# Mutating a minibinder against a GCN5-related N-acetyltransferase

The target is a GCN5-related N-acetyltransferase from Microcella alkaliphila.

Target sequence: MTYEVRTATAGDATVPTQRIAVAERDAEIIGFASSGPPLDESDRATGAGRQLYTLYVLAEHHGTGIGQQLLDAVVTDEDDTVRWVAKRNPRAQAFYRRNGFRFDGTVKPDDRVPTFLEARMVRIAE

Starting binder sequence: MDLKTAAKIAREDLEKAKDKMSPKNYNRLKSDLEEAIKRAKSAKDPSKRELYVALIEDFRDYLKAIQAYGDSGSSSEIGVDAIEILLEAL

The two are predicted to dock like this:
């Protein structure tokens, strides 16, 4: 029994590509991730060329290294990358910090649940 | 979030964006969203349901990508292609 990550891209030569990764175990999908160009003007203003849109792993597969594999599949060392993370999610924050992301000081209400705050993290390519 | 809330938000977001995209891409996204909701509702495995709910929760990002970068008239559209790739994988 091993984890496998499959990748795909979306977009064409005239727009920045979106990268997609799907994680499997025993032919069952257990997580996925995607990245692409920055979505909001404020994210574009950071100068970053990439944003991590989602990184989701089923809870029973946390702590197995698969989150790291998904991240590496969609965020390479090509561009500075932004990620919004919930302020109430210290596990996710620790994961991104270990992977070179640092808070840039920007906080906003969550687009879906305005009573929750999100904080922006940035990873500088190098 | 629960499926009902995620679906409501995603449907509202799609309808608000309708006038800012081609009819073709709107129809693709609507079909994709309703398929994801249908699969989440009918999923016997709670883990499978979670994956579909997570996809629905990200729908706003796909809409933002299309509005900012997509609808180029090509067969390959950022945002739309991504959700379809994920639906085929799931």
């Amino acid at each position: 029994m091993t984890y496998e990550v499959r990748t795909a891209t979306a977009g064409d030569a005239t727009v920045p590509t979106q990268r997609i990764a799907v994680a499997e175990r025993d032919a069952e999908i257990i997580g996925f991730a995607s990245s692409g160009p920055p979505l909001d003007e404020s994210d574009r203003a950071t100068g970053a060329g990439r944003q991590l849109y989602t990184l989701y792993v089923l809870a029973e597969h946390h702590g197995t290294g698969i989150g790291q594999q998904l991240l590496d599949a969609v965020v390479t060392d090509e561009d500075d990358t932004v990620r919004w993370v919930a302020k109430r999610n210290p596990r996710a924050q620790a994961f991104y910090r270990r992977n070179g992301f640092r808070f840039d000081g920007t906080v906003k209400p969550d687009d879906r649940v305005p009573t929750f705050l999100e904080a922006r993290m940035v990873r500088i390519a190098e | 979030m629960d499926l009902k809330t995620a679906a409501k938000i995603a449907r509202e977001d799609l309808e608000k964006a309708k006038d800012k995209m081609s009819p073709k891409n709107y129809n693709r996204l609507k079909s994709d969203l309703e398929e994801a909701i249908k699969r989440a509702k009918s999923a016997k495995d709670p883990s499978k349901r979670e994956l579909y709910v997570a996809l629905i929760e990200d729908f706003r990002d796909y809409l933002k990508a299309i509005q900012a970068y997509g609808d180029s008239g090509s067969s390959s559209e950022i945002g739309v292609d991504a959700i379809e790739i994920l639906l085929e994988a799931l």

Every structure and binding outcome here is predicted, and none has been measured.

## 1. Asp58→Gln/Tyr69→Asn

In the starting binder's third helix, Asp58 hydrogen-bonds to target Thr54, while Tyr69 engages target Pro37 and the Pro38 backbone. The pair of mutations is expected to leave affinity intact, so the starting design remains the current lead. Gln58 bonds to target Ser34 instead, and Asn69 only grazes the neighbouring loop, suggesting that the tyrosine ring is dispensable.

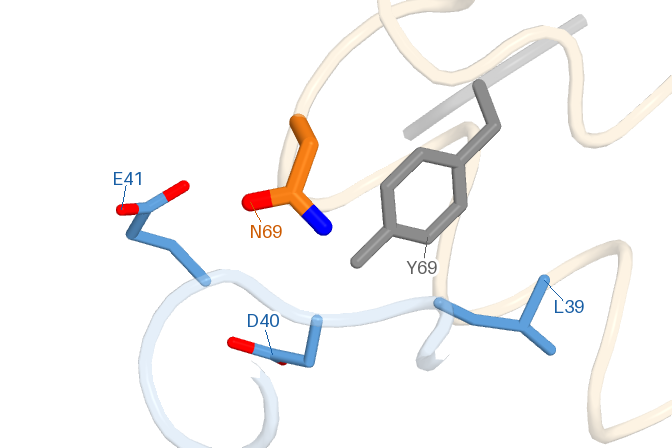
Tyr69→Asn beside target Leu39, Asp40 and Glu41, with the old binder laid onto the new pose and the old side chain gray, the new one orange and target residues blue. Throughout, dashed lines are the polar contacts of just the one model drawn; a bond that most other predictions lack is treated as absent in the text.

## 2. Leu55→Lys/Glu57→Met

In the same helix, Leu55 brushes target Phe32 and Glu57 makes a backbone hydrogen bond with target Arg112. The prediction is a far worse binder, and the candidate is dropped. No reliable pose emerges, so contacts cannot explain the loss, though putting a charge in place of leucine might disturb the binder's own packing.

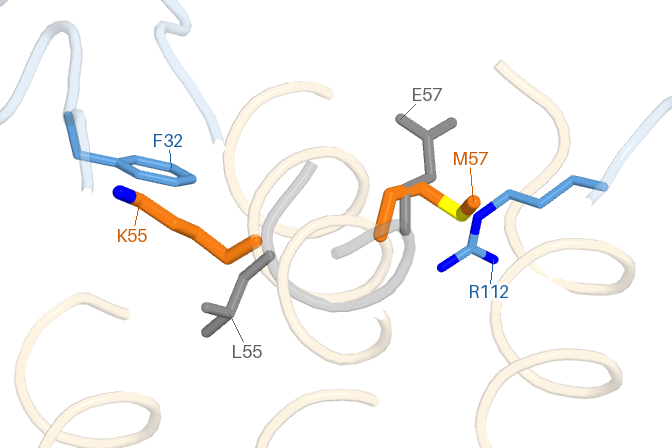
Leu55→Lys/Glu57→Met laid onto the earlier design's pose, with target Phe32 and Arg112.

## 3. Leu51→Ala/Ala82→Val

Binder Leu51 nestles among target Ile29, Phe32, Tyr56 and Leu58, while Ala82, in the fourth helix, rests against target Ile20. The mutations make predicted binding much weaker and are discarded. The pose shifts, Ala51 merely skims target Tyr56, and Val82 meets target Phe32. Emptying a hydrophobic patch and adding bulk at a close contact could each be responsible.

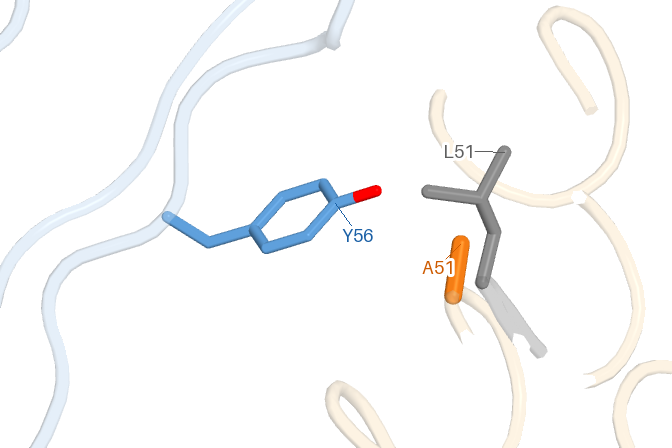
Leu51→Ala near target Tyr56, with the old binder laid onto the new pose.

## 4. Ile78→Glu/Gly79→Arg

In the binder's fourth helix, Ile78 lies against target Gln18 and Pro37, and Gly79 makes a backbone hydrogen bond with that glutamine. Modelled in complex, this candidate is seemingly a stronger binder and becomes the current lead. Arg79 leans on target Gln18, while Glu78 only approaches target Thr9 and Thr17. Polar side chains may suit this polar edge, and replacing glycine may steady the helix.

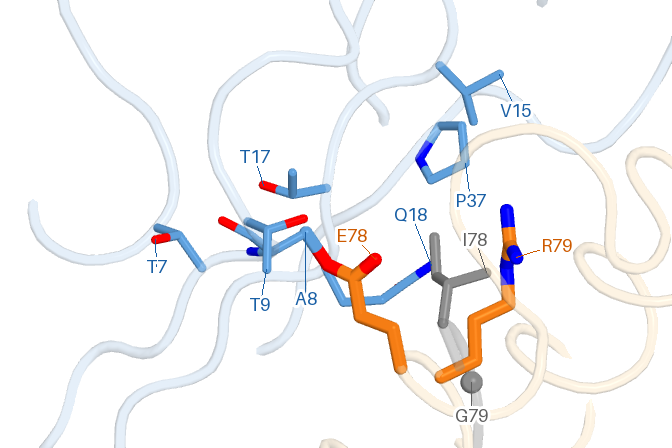
Ile78→Glu/Gly79→Arg among target residues including Thr9, Thr17, Gln18 and Pro37.

## 5. Ile9→Phe/Lys64→Arg

Ile9, in the binder's first helix, touches target Arg112, and Lys64, in the third, now lies against target Leu39. With both mutations in place, the binder is predicted to outbind the current lead and replaces it. Phe9 keeps the Arg112 contact, and Arg64 forms salt bridges with target Asp110 and Asp111. An aromatic ring suits arginine and a guanidinium suits carboxylates, so either could contribute.

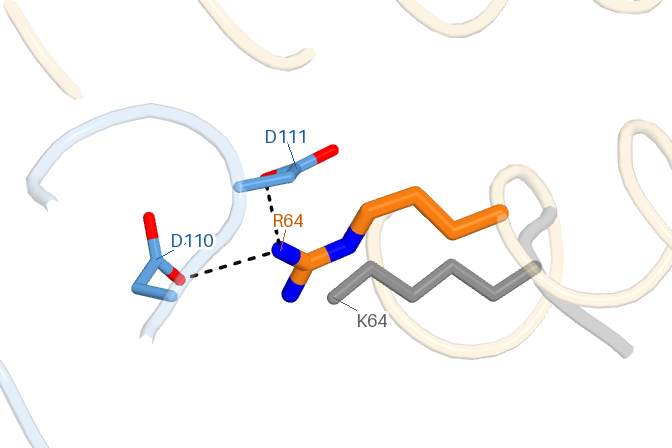
Lys64→Arg with target Asp110 and Asp111, the old binder laid onto the new pose.

## 6. Ser47→Ala/Ala82→Gln

Binder Ser47 touches target Leu58 and hydrogen-bonds to target Glu60, while Ala82 sits against target Gln18. The mutations leave a much weaker predicted binder and are rejected. Ala47 keeps the leucine contact but has no hydroxyl for the glutamate, and Gln82 meets target Gln18 and Ile20. The missing bond or crowding at position 82 may be the cost.

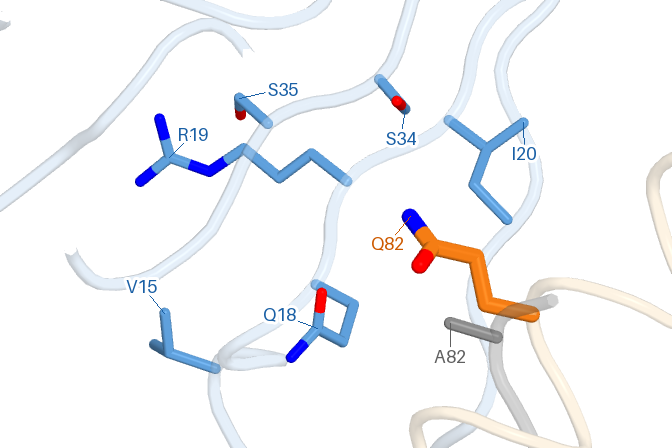
Ala82→Gln near target residues including Gln18, Arg19 and Ile20.

## 7. Asp58→Gln/Ile85→Thr

Binder Asp58 bonds to target Thr54, and Ile85, in the fourth helix, covers target Ala8, Thr9, Val15 and Ile20. The pair is expected to lower affinity, so the current lead stays. Gln58 bonds to target Ser34 and Thr54, but Thr85 retains only Ala8, and binder Arg64 trades its aspartate partners for target Asp40. Since Gln58 was tolerated in candidate 1, lost hydrophobic coverage at position 85 is the likelier cause.

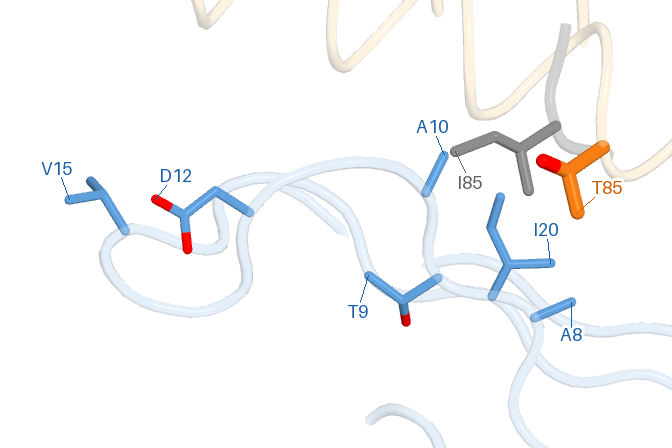
Ile85→Thr among target residues including Ala8, Thr9, Val15 and Ile20.

## 8. Phe59→Met/Ser75→Arg

Neither Phe59, in the binder's third helix, nor Ser75, in its fourth, keeps a consistent hold on the target. The prediction is a better binder, which takes over as the current lead. The new side chains make no lasting contact either, although binder Asp81 gains target Val15 and Ile85 gains target Ala10. The effect may be indirect; the contacts do not really explain it.

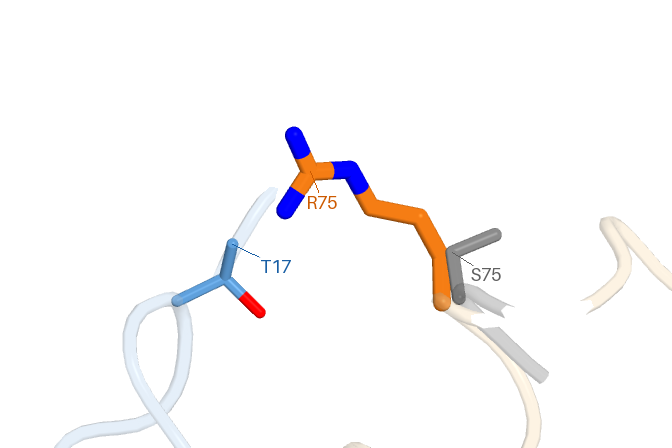
Ser75→Arg shown with target Thr17.

## 9. Asp13→Asn/Ala82→Gln

Asp13, in the binder's first helix, forms a salt bridge with target Arg112, and Ala82 fits against target Gln18 and Ile20. The mutations make predicted binding far weaker and are set aside. The pose moves, Asn13 and binder Glu12 both let go of Arg112, and Gln82 touches only Ile20. Lost charge pairing may matter, but this is also another steep decline with a larger residue at position 82.

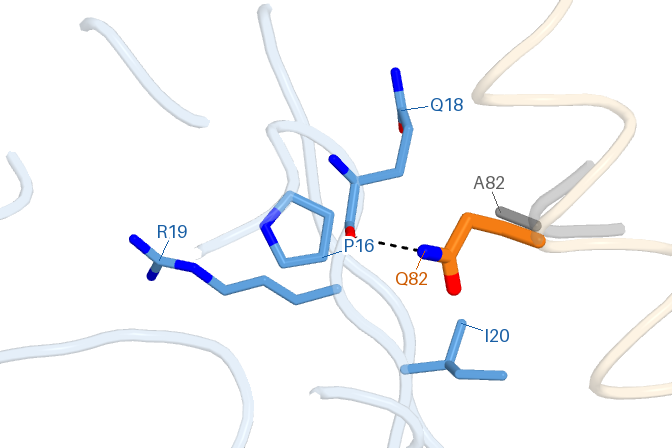
Ala82→Gln beside target Pro16, Gln18, Arg19 and Ile20.

## 10. Ala65→Pro/Ile85→Thr

Binder Ala65 touches target Leu39, while Ile85 spans target Ala8, Thr9, Ala10 and Ile20. In the modelled complex the candidate is seemingly a weaker binder, and it is not kept. Pro65 still meets Leu39, but Thr85 holds only Ile20. As in candidate 7, threonine seems too small and polar for this patch, and proline may also strain the third helix.

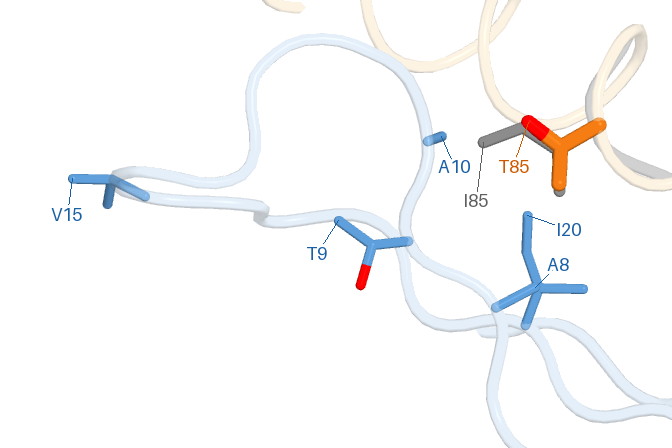
Ile85→Thr with target Ala8, Thr9, Ala10, Val15 and Ile20.

## 11. Arg79→Asn/Leu86→Ile

Along the binder's fourth helix, Arg79 now rests on target Tyr53, and Leu86 on target Ile20 and Phe32. With these mutations, the binder is predicted to fall far short of the current lead, which stands. Asn79 meets target Gln18 instead, and Ile86 adds target Val22, but the pose shifts and binder Leu51 loses target Ile29 and Phe32. Shorter reach at 79 or β-branching at 86 could be reseating the helices.

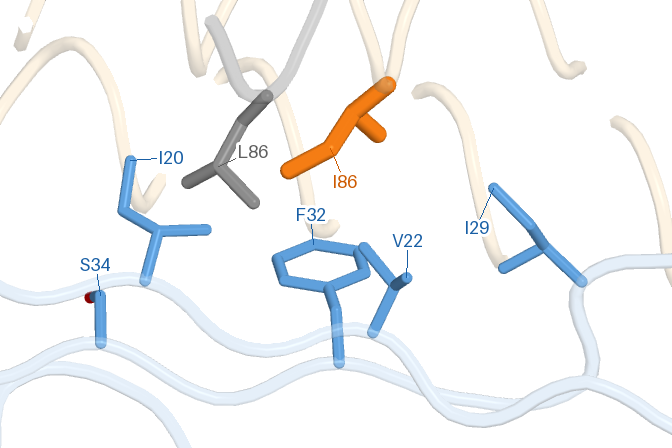
Leu86→Ile among target Ile20, Val22, Ile29, Phe32 and Ser34.

## 12. Arg60→Trp/Asp61→Ile

In the binder's third helix, Arg60 sits near the like charge of target Arg112, and Asp61 grazes target Leu39 and Tyr53. The mutations leave a weaker predicted binder and go no further. Trp60 contacts Arg112 and Ile61 contacts Tyr53, but the binder shifts and its Leu51 again leaves target Ile29 and Phe32. The local gains apparently do not repay that displacement.

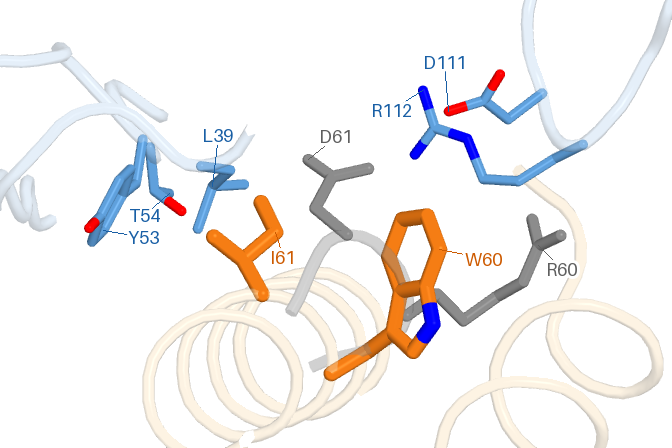
Arg60→Trp/Asp61→Ile with target Leu39, Tyr53, Thr54, Asp111 and Arg112.

## 13. Glu78→Met/Arg79→Lys

In the current lead, Glu78 touches target Val15 and hydrogen-bonds to both the side chain and backbone of target Thr17, while Arg79 contacts target Tyr53. The pair is expected to lower affinity sharply and is discarded. Met78 turns to target Ala10 and Gly11, whereas Lys79 keeps Tyr53 and adds target Gln18. Losing the carboxylate's hydrogen bonds is a plausible cause, though lysine may share the blame.

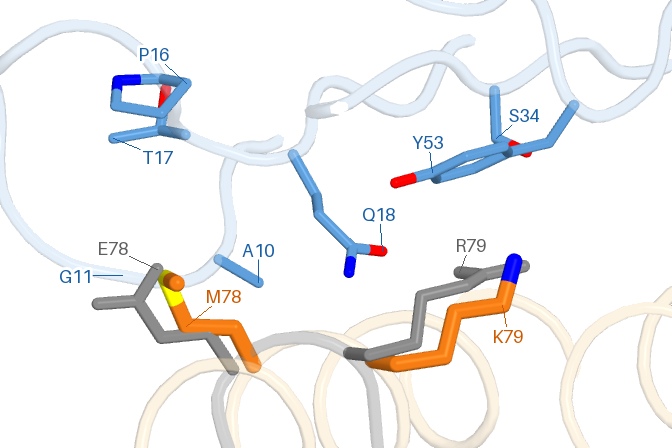
Glu78→Met/Arg79→Lys among target residues including Ala10, Gly11, Thr17, Gln18 and Tyr53.

## 14. Glu12→Tyr/Arg64→Pro

Binder Glu12 pairs with target Arg112, and binder Arg64 with target Asp110 and Asp111. The candidate is predicted to be a far worse binder and is dropped. Tyr12 finds no lasting partner, and Pro64 hardly reaches Asp111. Both mutations remove charges complementary to this target loop, and proline probably distorts the helix as well.

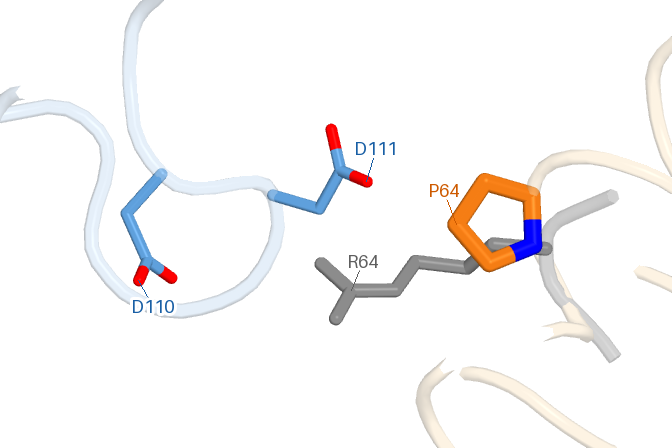
Arg64→Pro opposite target Asp110 and Asp111.

## 15. Tyr69→Lys/Leu90→Val

Binder Tyr69 now hydrogen-bonds to target Asp40, and the C-terminal Leu90 lies against target Ile29 and Phe32. The mutations make predicted binding essentially no different, and the current lead is retained. Lys69 only brushes target Glu41, while Val90 keeps Phe32. Position 69 again looks permissive, and a smaller aliphatic residue seems sufficient at the terminus.

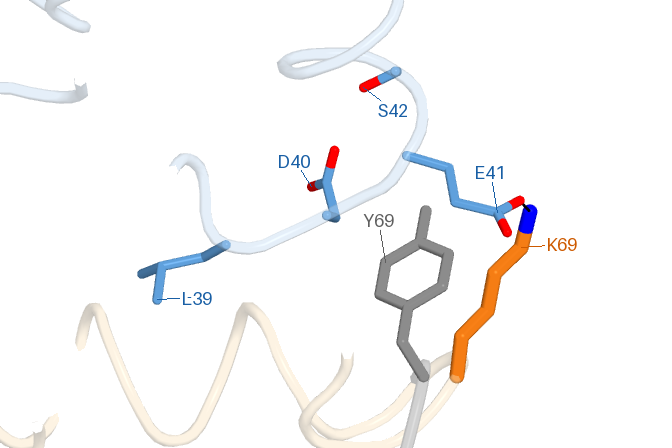
Tyr69→Lys beside target Leu39, Asp40, Glu41 and Ser42.

## 16. Ala54→Gly/Glu78→Ala

Ala54, in the binder's third helix, fits against target Phe32 and Tyr56, while Glu78 holds target Val15 and Thr17. Modelled on the target, the candidate is seemingly a weaker binder and is passed over. Gly54 scarcely reaches Phe32, and Ala78 meets target Pro37 instead. The Thr17 hydrogen bonds disappear, as in candidate 13, but glycine's lost methyl group and greater flexibility could also count.

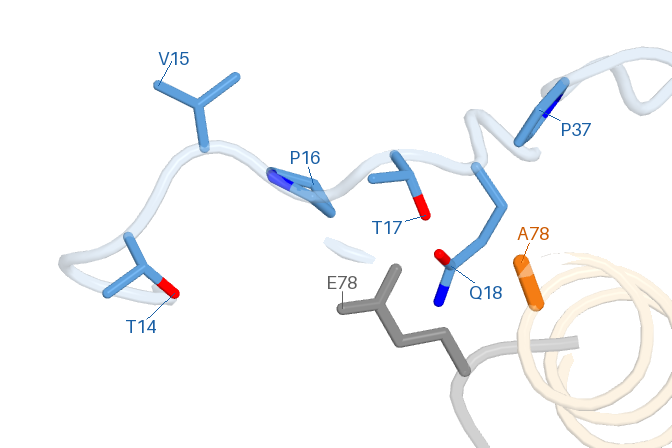
Glu78→Ala among target residues including Val15, Thr17, Gln18 and Pro37.

## 17. Phe9→Gln/Leu90→Phe

Binder Phe9 rests against target Arg112, and Leu90 against target Ile29 and Phe32. With both mutations in place, the binder is predicted to underperform the current lead, so neither is kept. Phe90 preserves the terminal contacts, but Gln9 disengages, and binder Glu12 and Asp13 lose their salt bridges to Arg112. A hydrophobic residue at position 9 may help hold that arginine in place, although extra bulk at 90 cannot be excluded as a cause.

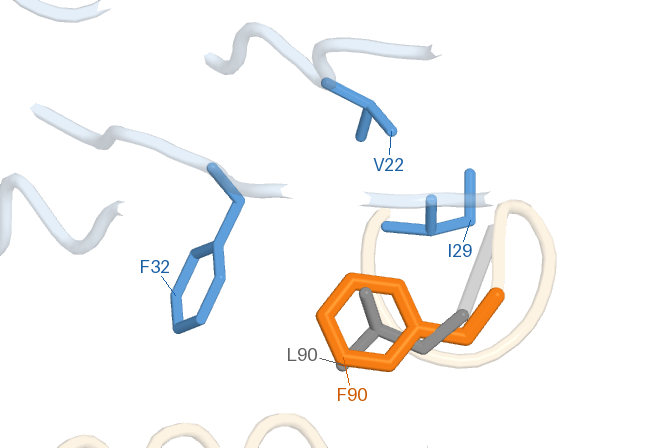
Leu90→Phe with target Val22, Ile29 and Phe32.

## 18. Phe9→Leu/Tyr69→Asn

Binder Phe9 contacts target Arg112, and Tyr69 bonds to target Asp40. The mutations leave an about equally good predicted binder, and the current lead is unchanged. Leu9 still lies against Arg112, and Asn69 preserves the Asp40 hydrogen bond. Position 9 therefore seems to need hydrophobic bulk more than an aromatic ring.

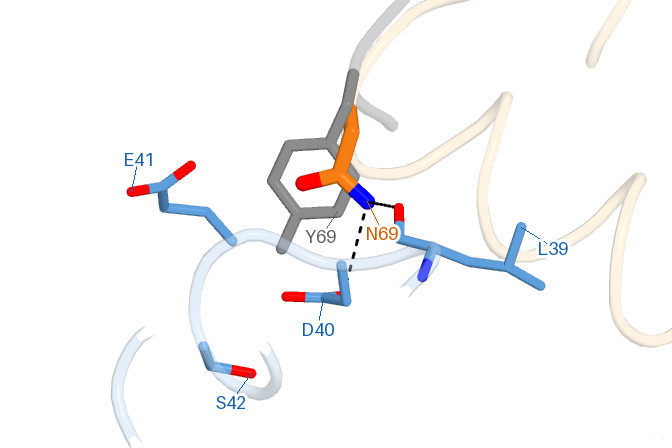
Tyr69→Asn near target Leu39, Asp40, Glu41 and Ser42.

## The resulting design

The best design overall is candidate 8, which carries Ile9→Phe/Phe59→Met/Lys64→Arg/Ser75→Arg/Ile78→Glu/Gly79→Arg. Its interface is confidently modelled, and it is predicted to bind far better than the starting design.

Final binder sequence: MDLKTAAKFAREDLEKAKDKMSPKNYNRLKSDLEEAIKRAKSAKDPSKRELYVALIEDMRDYLRAIQAYGDSGSRSEERVDAIEILLEAL

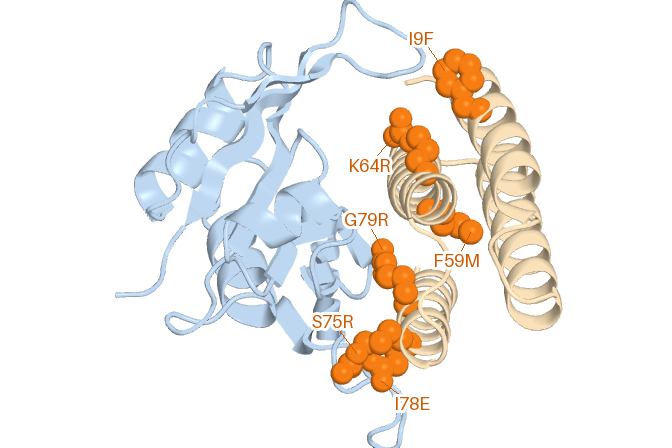
The whole final complex, with the target pale blue, the binder pale orange and side chains that differ from the start as orange spheres.

## What this target wants from a binder

Because mutations came in pairs, these preferences are inferences. The predictions favor a hydrophobic centre, with binder Leu51 and Ala54 on the surface around target Phe32 and Tyr56, and Ile85 and Leu86 around target Ile20. Position 82 appears best left as alanine, since every candidate that enlarges it fares far worse.

Around that centre, they favor complementary polar groups: binder Ser47 for target Glu60, Glu78 for target Thr17, Arg79 against target Tyr53, and Arg64 for target Asp110 and Asp111. Target Arg112 seems best met by acidic residues at binder positions 12 and 13, with phenylalanine or leucine at 9. Binder position 69 accepts varied polar side chains, and 90 accepts leucine or valine.

The predictions argue against trimming the hydrophobic anchors, removing paired charges, and putting proline or glycine within the third helix. They also give little reward to new local contacts that come with a shift of Leu51 away from its patch.